Reading a Minibinder Interface on an Anti-Sigma Factor Antagonist

Target, an anti-sigma factor antagonist from Spirochaetota (possibly one domain of it): MKYVLEEGKGSVTIKIEEELLNTQNSEELKTILNELYIKGNRQIEMDLSRVKATNSSGIGKILFFYKKLSEEGGSLKIKAISKDLKETFKLLRLDKLFNL
Starting binder, a 93-residue minibinder: SFYFVELFLYYEEVKKITSDPKEIQEQLAARLDQLAKKDDPNNRAYLKDGKIVLEIYEPDLSEKEKQALKKQYEGEGEDFPELNGVPFEIIVN

Modelled complex:
């Protein structure tokens, strides 16, 4: 999976450089997010501006880490999102959860 | 289809009302049936032998394609650890 990590003050941003977040590359996303978590990151931002579509597996990984970080006083935020993916999030009522 | 995302969100609401595992399974099966029927009225979901069964109607798929779709749904269900304690069975007809 193509991605870029940018470390900020107190947070880390992962930018997904894929147009499709599918079952296979969402497993890679899970591995990357888990590695960030194990290293102690609790404030994670996602840039999904290049992601045009996803499936249940992609959203599942995002929701899992959202809940995991929230329960520990951290956060998973969506820093940017494409128009098409935002419409998918709205249909699933995830827009309020992520303040989109 | 986003059945397991919708079920995950619904499960979070049901947990606020009850902690009874059987009642949770009944509510999830009923919701899944509603969601599946929106896509095709021949789809159905129900509780059987302690499992939530999801039946997807795809009469035009080959047996190979039906097996692939079944595995896809099984994998999607496994992406939601909160639901992993709820047994699911996928049937593609």
């Amino acid at each position: 999976m193509k991605y870029v990590l940018e470390e900020g003050k107190g947070s880390v941003t992962i930018k997904i450089e894929e147009e499709l977040l599918n079952t296979q590359n969402s497993e890679e996303l899970k591995t990357i997010l888990n590695e960030l978590y194990i290293k102690g990151n609790r404030q994670i931002e996602m840039d999904l501006s290049r992601v045009k579509a996803t499936n249940s597996s992609g959203i599942g990984k995002i929701l899992f880490f959202y809940k995991k970080l929230s329960e520990e006083g951290g956060s998973l935020k969506i820093k940017a999102i494409s128009k098409d993916l935002k419409e998918t999030f709205k249909l699933l009522r995830l827009d309020k959860l992520f303040n989109l | 289809s986003f059945y397991f995302v919708e079920l995950f969100l619904y499960y979070e609401e049901v947990k606020k009302i009850t902690s009874d595992p059987k009642e949770i399974q009944e509510q999830l099966a009923a919701r899944l049936d509603q969601l599946a029927k929106k896509d095709d009225p021949n789809n159905r979901a129900y509780l059987k032998d302690g499992k939530i069964v999801l039946e997807i109607y795809e009469p035009d798929l080959s047996e190979k394609e039906k097996q692939a779709l079944k595995k896809q749904y099984e994998g999607e269900g496994e992406d939601f650890p909160e639901l992993n304690g709820v047994p699911f069975e996928i049937i593609v007809n």

Anti-sigma factor antagonists act by binding anti-sigma factors, which frees sigma factors to direct transcription. The binder sits on a helical face of the target. A greasy strip formed by the target's Ile59, Leu63, Phe64, Leu92 and Leu94 runs beside the small polar residues Ser56 and Ser57, and lysines 30, 61, 67 and 68 lie around it. In the starting design, the binder's Phe2, Val5, Phe8 and Leu9 cover the greasy strip, while Glu76, Asp79, Phe80, Pro81 and Glu82 on its third helix approach the serines, Gly60, Phe64 and the lysines. Structures and outcomes alike are computed: each verdict is a forecast of how binding changes, not a laboratory measurement. Each variant is compared with the incumbent, the best design so far.

1. The first variant carries leucine 54 to isoleucine. With this mutation, the binder is predicted to grip the target about the same, and the starting design remains the incumbent. Residue 54 lies on the binder's second strand and has no steady contact with the target before or after. Exchanging one greasy side chain for another of equal size, away from the interface, plausibly changes little.

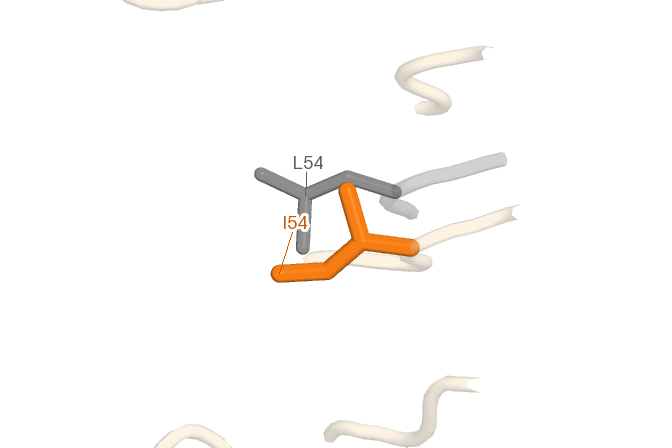
Leucine 54 to isoleucine in the binder, old side chain gray and new one orange; no target residue, which would be blue, is close enough to be drawn. Throughout, dashed lines are the polar contacts of just the one model drawn; the description keeps to bonds found in a majority of the models.

2. Next comes glutamate 6 to lysine, on the binder's first helix. In its presence, predicted binding to the target appears unaffected, and the incumbent stays. Glu6 packs against the target's Leu92 and forms a salt bridge with its Arg93. Lys6 keeps the Leu92 contact but, being positive, loses the salt bridge. The model seems to place little value on that charge pair.

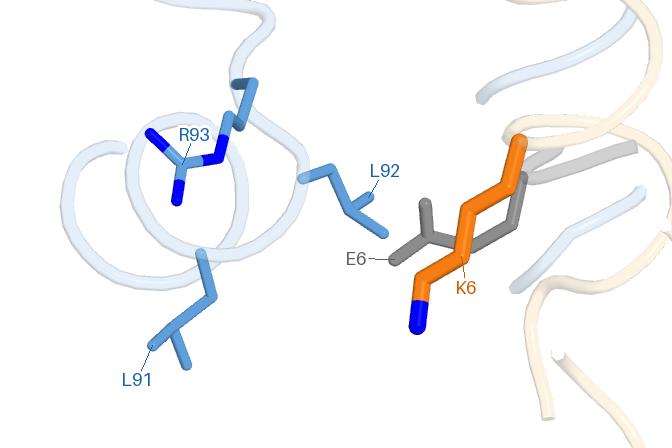
Glutamate 6 to lysine in the binder, with the target's Leu91, Leu92 and Arg93.

3. The third variant has leucine 9 to valine, also on helix 1. In simulations of the complex, it is predicted to bind more favorably than the incumbent, so Val9 is carried forward. Leu9 packs on the target's Leu94; the shorter Val9 only grazes Leu92, Arg93 and Leu94. The contacts do not explain the predicted gain, since the mutated residue has no firm contact left.

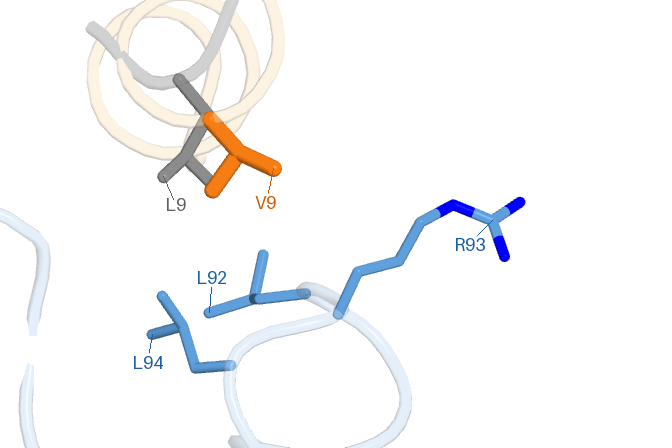
Leucine 9 to valine in the binder, with the target's Leu92, Arg93 and Leu94.

4. Two mutations arrive together: glutamate 6 to histidine and proline 81 to alanine. Compared with the incumbent, the pair produces far tighter predicted binding, and both are kept. Locally, contact is lost: His6 makes only slight contact with the target's Leu92, and Ala81 gives up Pro81's packing on Phe64. Elsewhere, the binder's Val5 now reaches Leu63, and its Gln72 packs on Thr23 and hydrogen-bonds to Ser56. Those new contacts may account for the gain, but nothing here separates the two mutations.

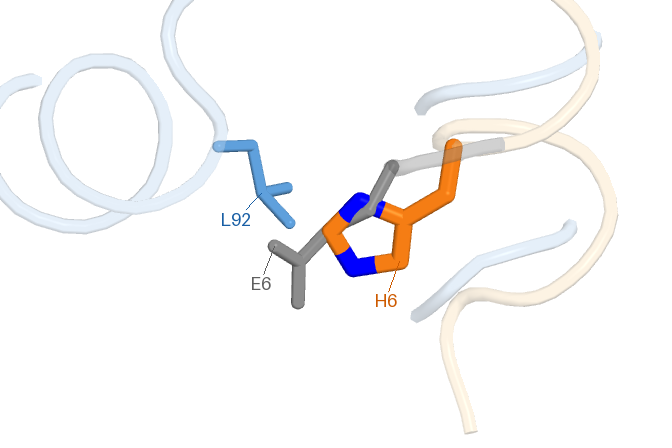
Glutamate 6 to histidine in the binder, with the target's Leu92.

5. The next mutation is phenylalanine 8 to tyrosine, on helix 1. If it is engineered into this binder, the target is predicted to find it a tighter partner, and Tyr8 joins the incumbent. Phe8 packs on the target's Leu63 and Lys67; Tyr8 keeps Leu63 and exchanges Lys67 for Phe64. The aromatic ring is retained, and its new contact with another aromatic residue may help.

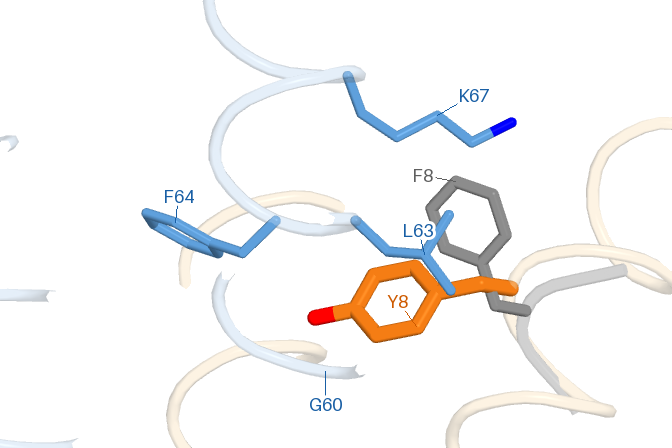
Phenylalanine 8 to tyrosine in the binder, with the target's Gly60, Leu63, Phe64 and Lys67.

6. This variant combines glutamate 76 to glutamine with aspartate 79 to isoleucine, both on helix 3. With them, the binder is predicted to grip the target far worse, and both are dropped. In the incumbent, Glu76 hydrogen-bonds to the target's Ser56 and Ser57, including the backbone of Ser57, and Asp79 forms salt bridges with Lys30 and Lys61. The variant's predicted placement is too uncertain to read contacts from. Isoleucine cannot pair with lysines, a likely part of the loss, though the two effects are not separated.

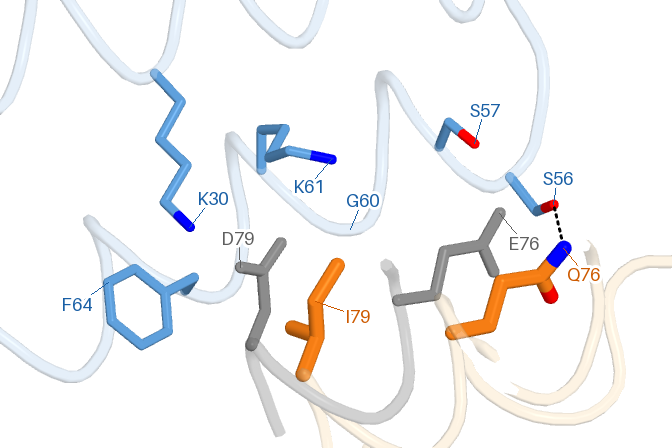
Aspartate 79 to isoleucine and glutamate 76 to glutamine in the binder, with the target's Lys30, Ser56, Ser57, Gly60, Lys61 and Phe64.

7. Glutamate 76 to glutamine returns, now with leucine 83 to glutamate. In the presence of this pair, predicted binding appears greatly diminished, and the incumbent stands. Gln76 keeps hydrogen bonds to the target's Ser56 and Ser57 but loses the one to the backbone of Ser57. Glu83 still packs on the target's Phe64, Lys67 and Lys68, yet brings its negative charge near Glu71. That repulsion may contribute, as may the change at 76.

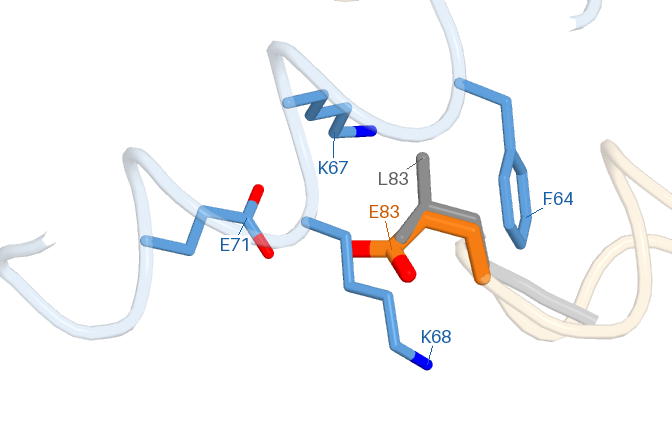
Leucine 83 to glutamate in the binder, with the target's Phe64, Lys67, Lys68 and Glu71.

8. Here tyrosine 8 to methionine is paired with glycine 75 to tryptophan. In simulations of the complex, the variant is predicted to bind far less favorably than the incumbent, and neither mutation is kept. Met8 holds the target's Leu63 but loses Phe64, while its backbone hydrogen-bonds to Lys67. Trp75 gains contacts with the target's Thr23 and Glu27, but the binder's Val5 lets go of Leu63 and Leu92, and its Gln72 no longer packs on Thr23. The bulky tryptophan may disturb its neighbors; the pair leaves this open.

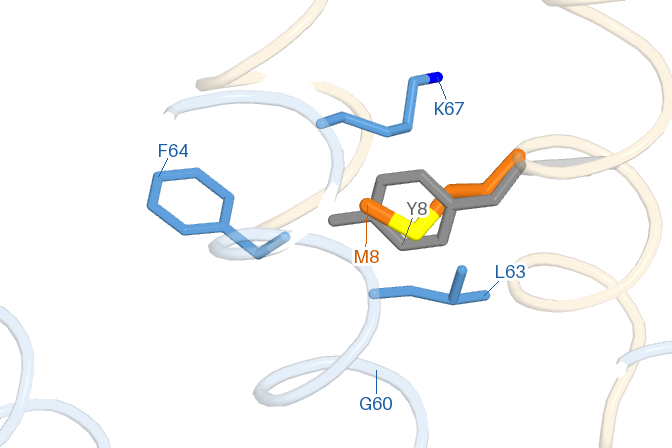
Tyrosine 8 to methionine in the binder, with the target's Gly60, Leu63, Phe64 and Lys67.

9. Aspartate 79 to glutamate comes with leucine 83 to tryptophan. Compared with the incumbent, the pair produces far looser predicted binding and is set aside. Glu79 keeps the salt bridges to the target's Lys30 and Lys61 but now lies near the like-charged Glu27. Trp83 keeps Phe64 and Lys67 but loses Lys68, and the binder's Glu82 loses its salt bridge with Lys30. Extra size at either position could be the trouble.

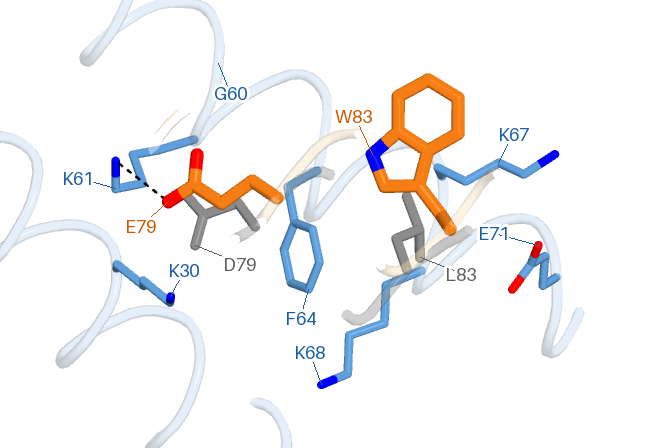
Aspartate 79 to glutamate and leucine 83 to tryptophan in the binder, with the target's Lys30, Gly60, Lys61, Phe64, Lys67, Lys68 and Glu71.

10. Glutamate 76 to isoleucine changes position 76 alone. If it is engineered into this binder, the target is expected to find it a far looser partner, so Glu76 remains. Ile76 still packs on the target's Ser56 and Ser57 but makes none of Glu76's hydrogen bonds. Packing without polar pairing appears insufficient beside these serines.

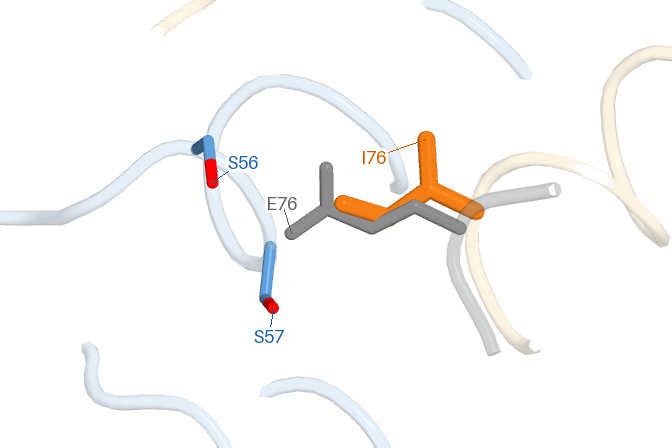
Glutamate 76 to isoleucine in the binder, with the target's Ser56 and Ser57.

11. Leucine 83 to phenylalanine is also a single mutation. With it, the binder is predicted to grip the target worse, and Leu83 stays. Phe83 packs on the target's Lys67 and Glu71, giving up Phe64 and Lys68, although the binder's Phe80 now reaches Phe64. The larger ring probably fits this spot less well than leucine.

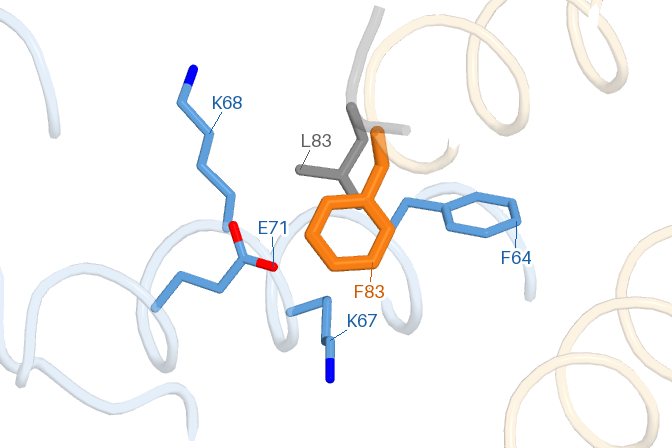
Leucine 83 to phenylalanine in the binder, with the target's Phe64, Lys67, Lys68 and Glu71.

12. This variant joins glutamate 12 to leucine with glutamate 76 to aspartate. In their presence, predicted binding appears greatly diminished, and the incumbent is unchanged. Leu12 loses Glu12's salt bridge with the target's Lys67. Asp76 keeps a hydrogen bond to Ser56 but none to Ser57, as might follow from its shorter side chain. Either loss could matter.

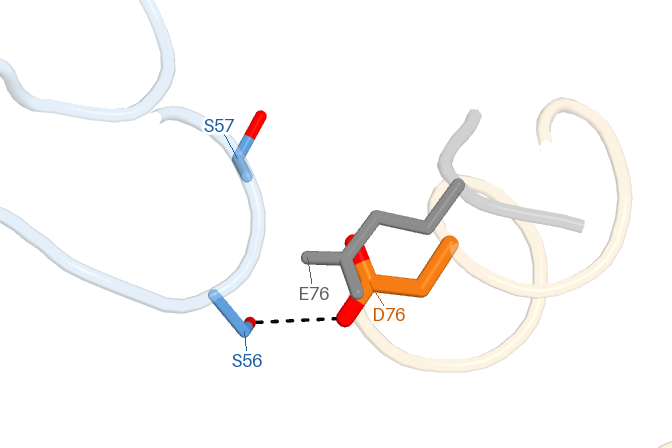
Glutamate 76 to aspartate in the binder, with the target's Ser56 and Ser57.

13. Glutamine 72 to glutamate is combined with leucine 83 to isoleucine. In simulations of the complex, the variant is predicted to bind as favorably as the incumbent, which is retained. Ile83 keeps every contact of Leu83, with the target's Phe64, Lys67 and Lys68. Glu72 hydrogen-bonds to Thr23 instead of Ser56. Isoleucine's similar size and greasiness fit this result, though the pair is judged only as a whole.

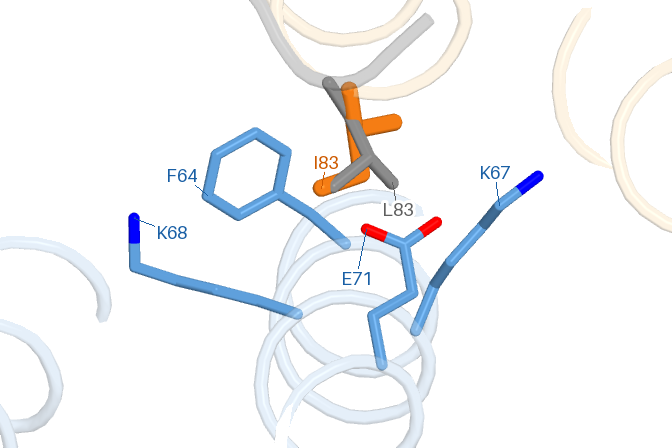
Leucine 83 to isoleucine in the binder, with the target's Phe64, Lys67, Lys68 and Glu71.

14. Glutamate 76 to alanine removes most of that side chain. Compared with the incumbent, it produces far looser predicted binding, and Glu76 is kept. Ala76 merely brushes the target's Ser56, with no hydrogen bonds, and the binder's Gln72 also loses its contacts with Thr23 and Ser56. The missing polar group is the likeliest cause.

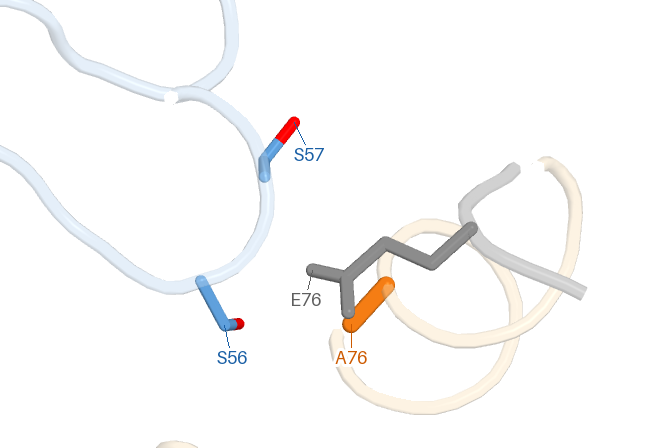
Glutamate 76 to alanine in the binder, with the target's Ser56 and Ser57.

15. Leucine 83 to aspartate places a charge at position 83 on its own. If it is engineered into this binder, the target is predicted to find it a far looser partner, and Leu83 stays. Asp83 has only slight contact with the target's Phe64 and Lys67. A short, charged side chain probably cannot replace leucine's greasy packing, and nearby lysines do not appear to compensate.

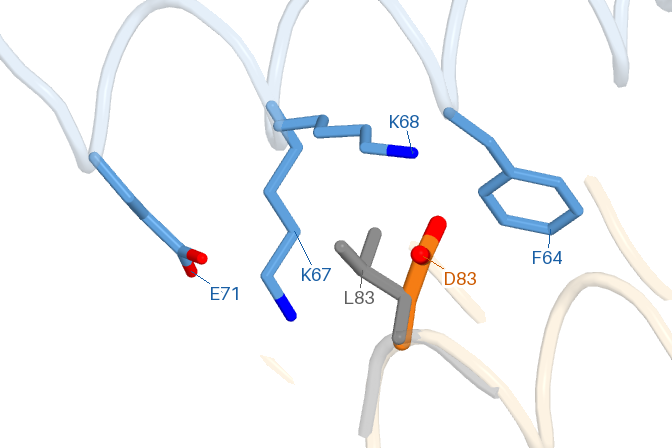
Leucine 83 to aspartate in the binder, with the target's Phe64, Lys67, Lys68 and Glu71.

16. Valine 5 to tyrosine enlarges a helix 1 residue at the greasy strip. With it, the binder is predicted to grip the target far worse, so Val5 remains. Tyr5 packs on the target's Ile59, Leu63, Leu92 and Leu94 and hydrogen-bonds to the backbone of Leu92, losing only Ser56. The contacts alone would not foretell this drop; tyrosine's bulk is a possible cause.

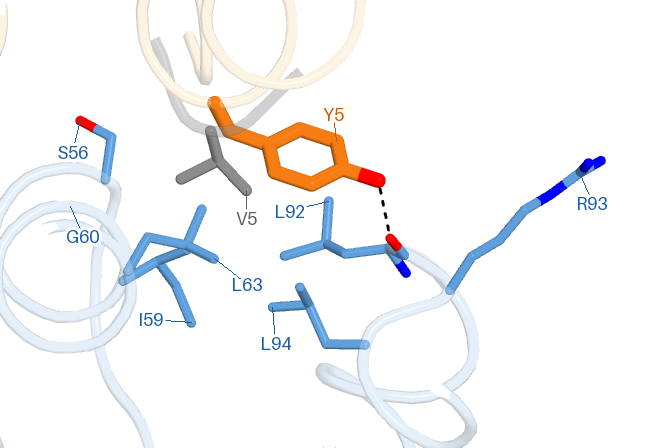
Valine 5 to tyrosine in the binder, with the target's Ser56, Ile59, Gly60, Leu63, Leu92, Arg93 and Leu94.

17. Glutamine 72 to asparagine shortens a polar side chain on helix 3. In its presence, predicted binding appears diminished, and Gln72 is kept. Gln72 packs on the target's Thr23 and hydrogen-bonds to Ser56; Asn72 just touches Thr23. The same polar group on a shorter side chain probably falls short.

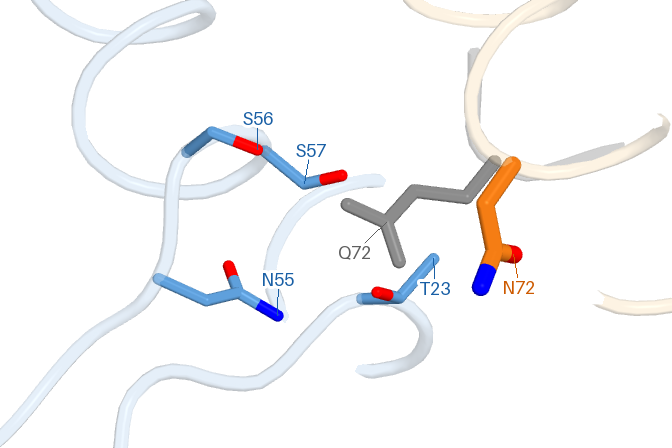
Glutamine 72 to asparagine in the binder, with the target's Thr23, Asn55, Ser56 and Ser57.

18. This variant has valine 5 to isoleucine. In simulations of the complex, it is predicted to bind as favorably as the incumbent, which is retained. Ile5 keeps all of Val5's contacts, with the target's Ser56, Ile59, Leu63 and Leu92, and adds Leu94. One more carbon seems to be tolerated here without being rewarded.

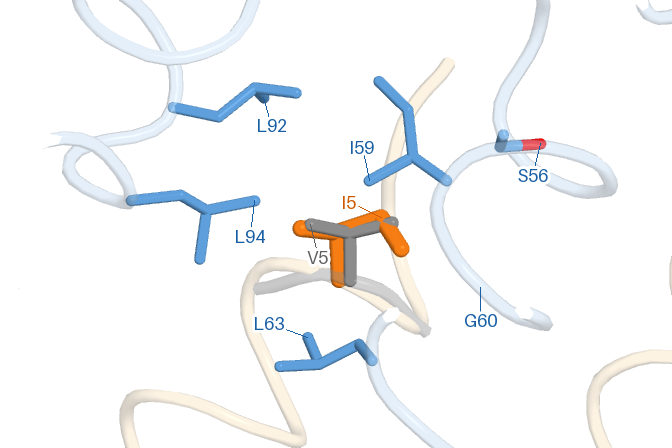
Valine 5 to isoleucine in the binder, with the target's Ser56, Ile59, Gly60, Leu63, Leu92 and Leu94.

The overall best design is therefore the incumbent from the fifth variant, carrying His6, Tyr8, Val9 and Ala81. It is predicted to bind far better than the starting design.

Final binder: SFYFVHLYVYYEEVKKITSDPKEIQEQLAARLDQLAKKDDPNNRAYLKDGKIVLEIYEPDLSEKEKQALKKQYEGEGEDFAELNGVPFEIIVN

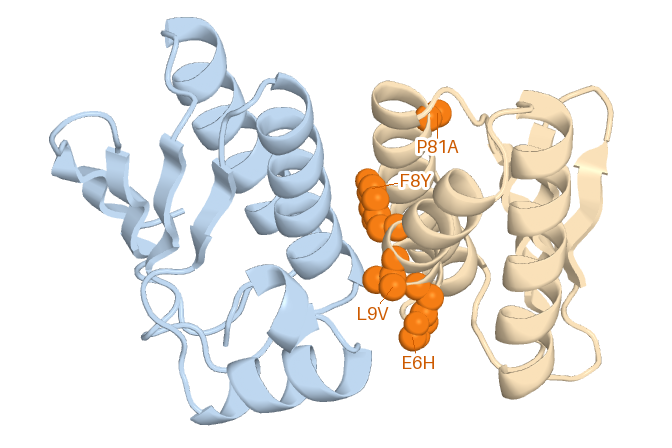
The whole final complex, target pale blue and binder pale orange, with the side chains that differ from the start as orange spheres.

What this target wants from a binder, as far as the predictions go, is a greasy first helix beside a third helix that is mostly acidic and polar. Position 76 is the clearest case: the predictions favor glutamate, which hydrogen-bonds to the target's Ser56 and Ser57. Isoleucine and alanine each fare far worse there alone, and glutamine and aspartate do so in company. At 79, aspartate suits the target's Lys30 and Lys61, though its replacements were tried only in pairs. Position 83 favors a medium-sized greasy residue: leucine works, isoleucine is tolerated alongside a second mutation, and phenylalanine or aspartate is worse. Position 5 favors valine or isoleucine over bulky tyrosine. At 72, glutamine is favored over the shorter asparagine, and at 8, tyrosine over phenylalanine. Glu12 pairs with the target's Lys67, but its own worth remains unisolated. The predictions advise against trading Glu76's hydrogen bonds for greasy packing, putting an acid at position 83, or crowding position 5, which a smaller side chain already fills.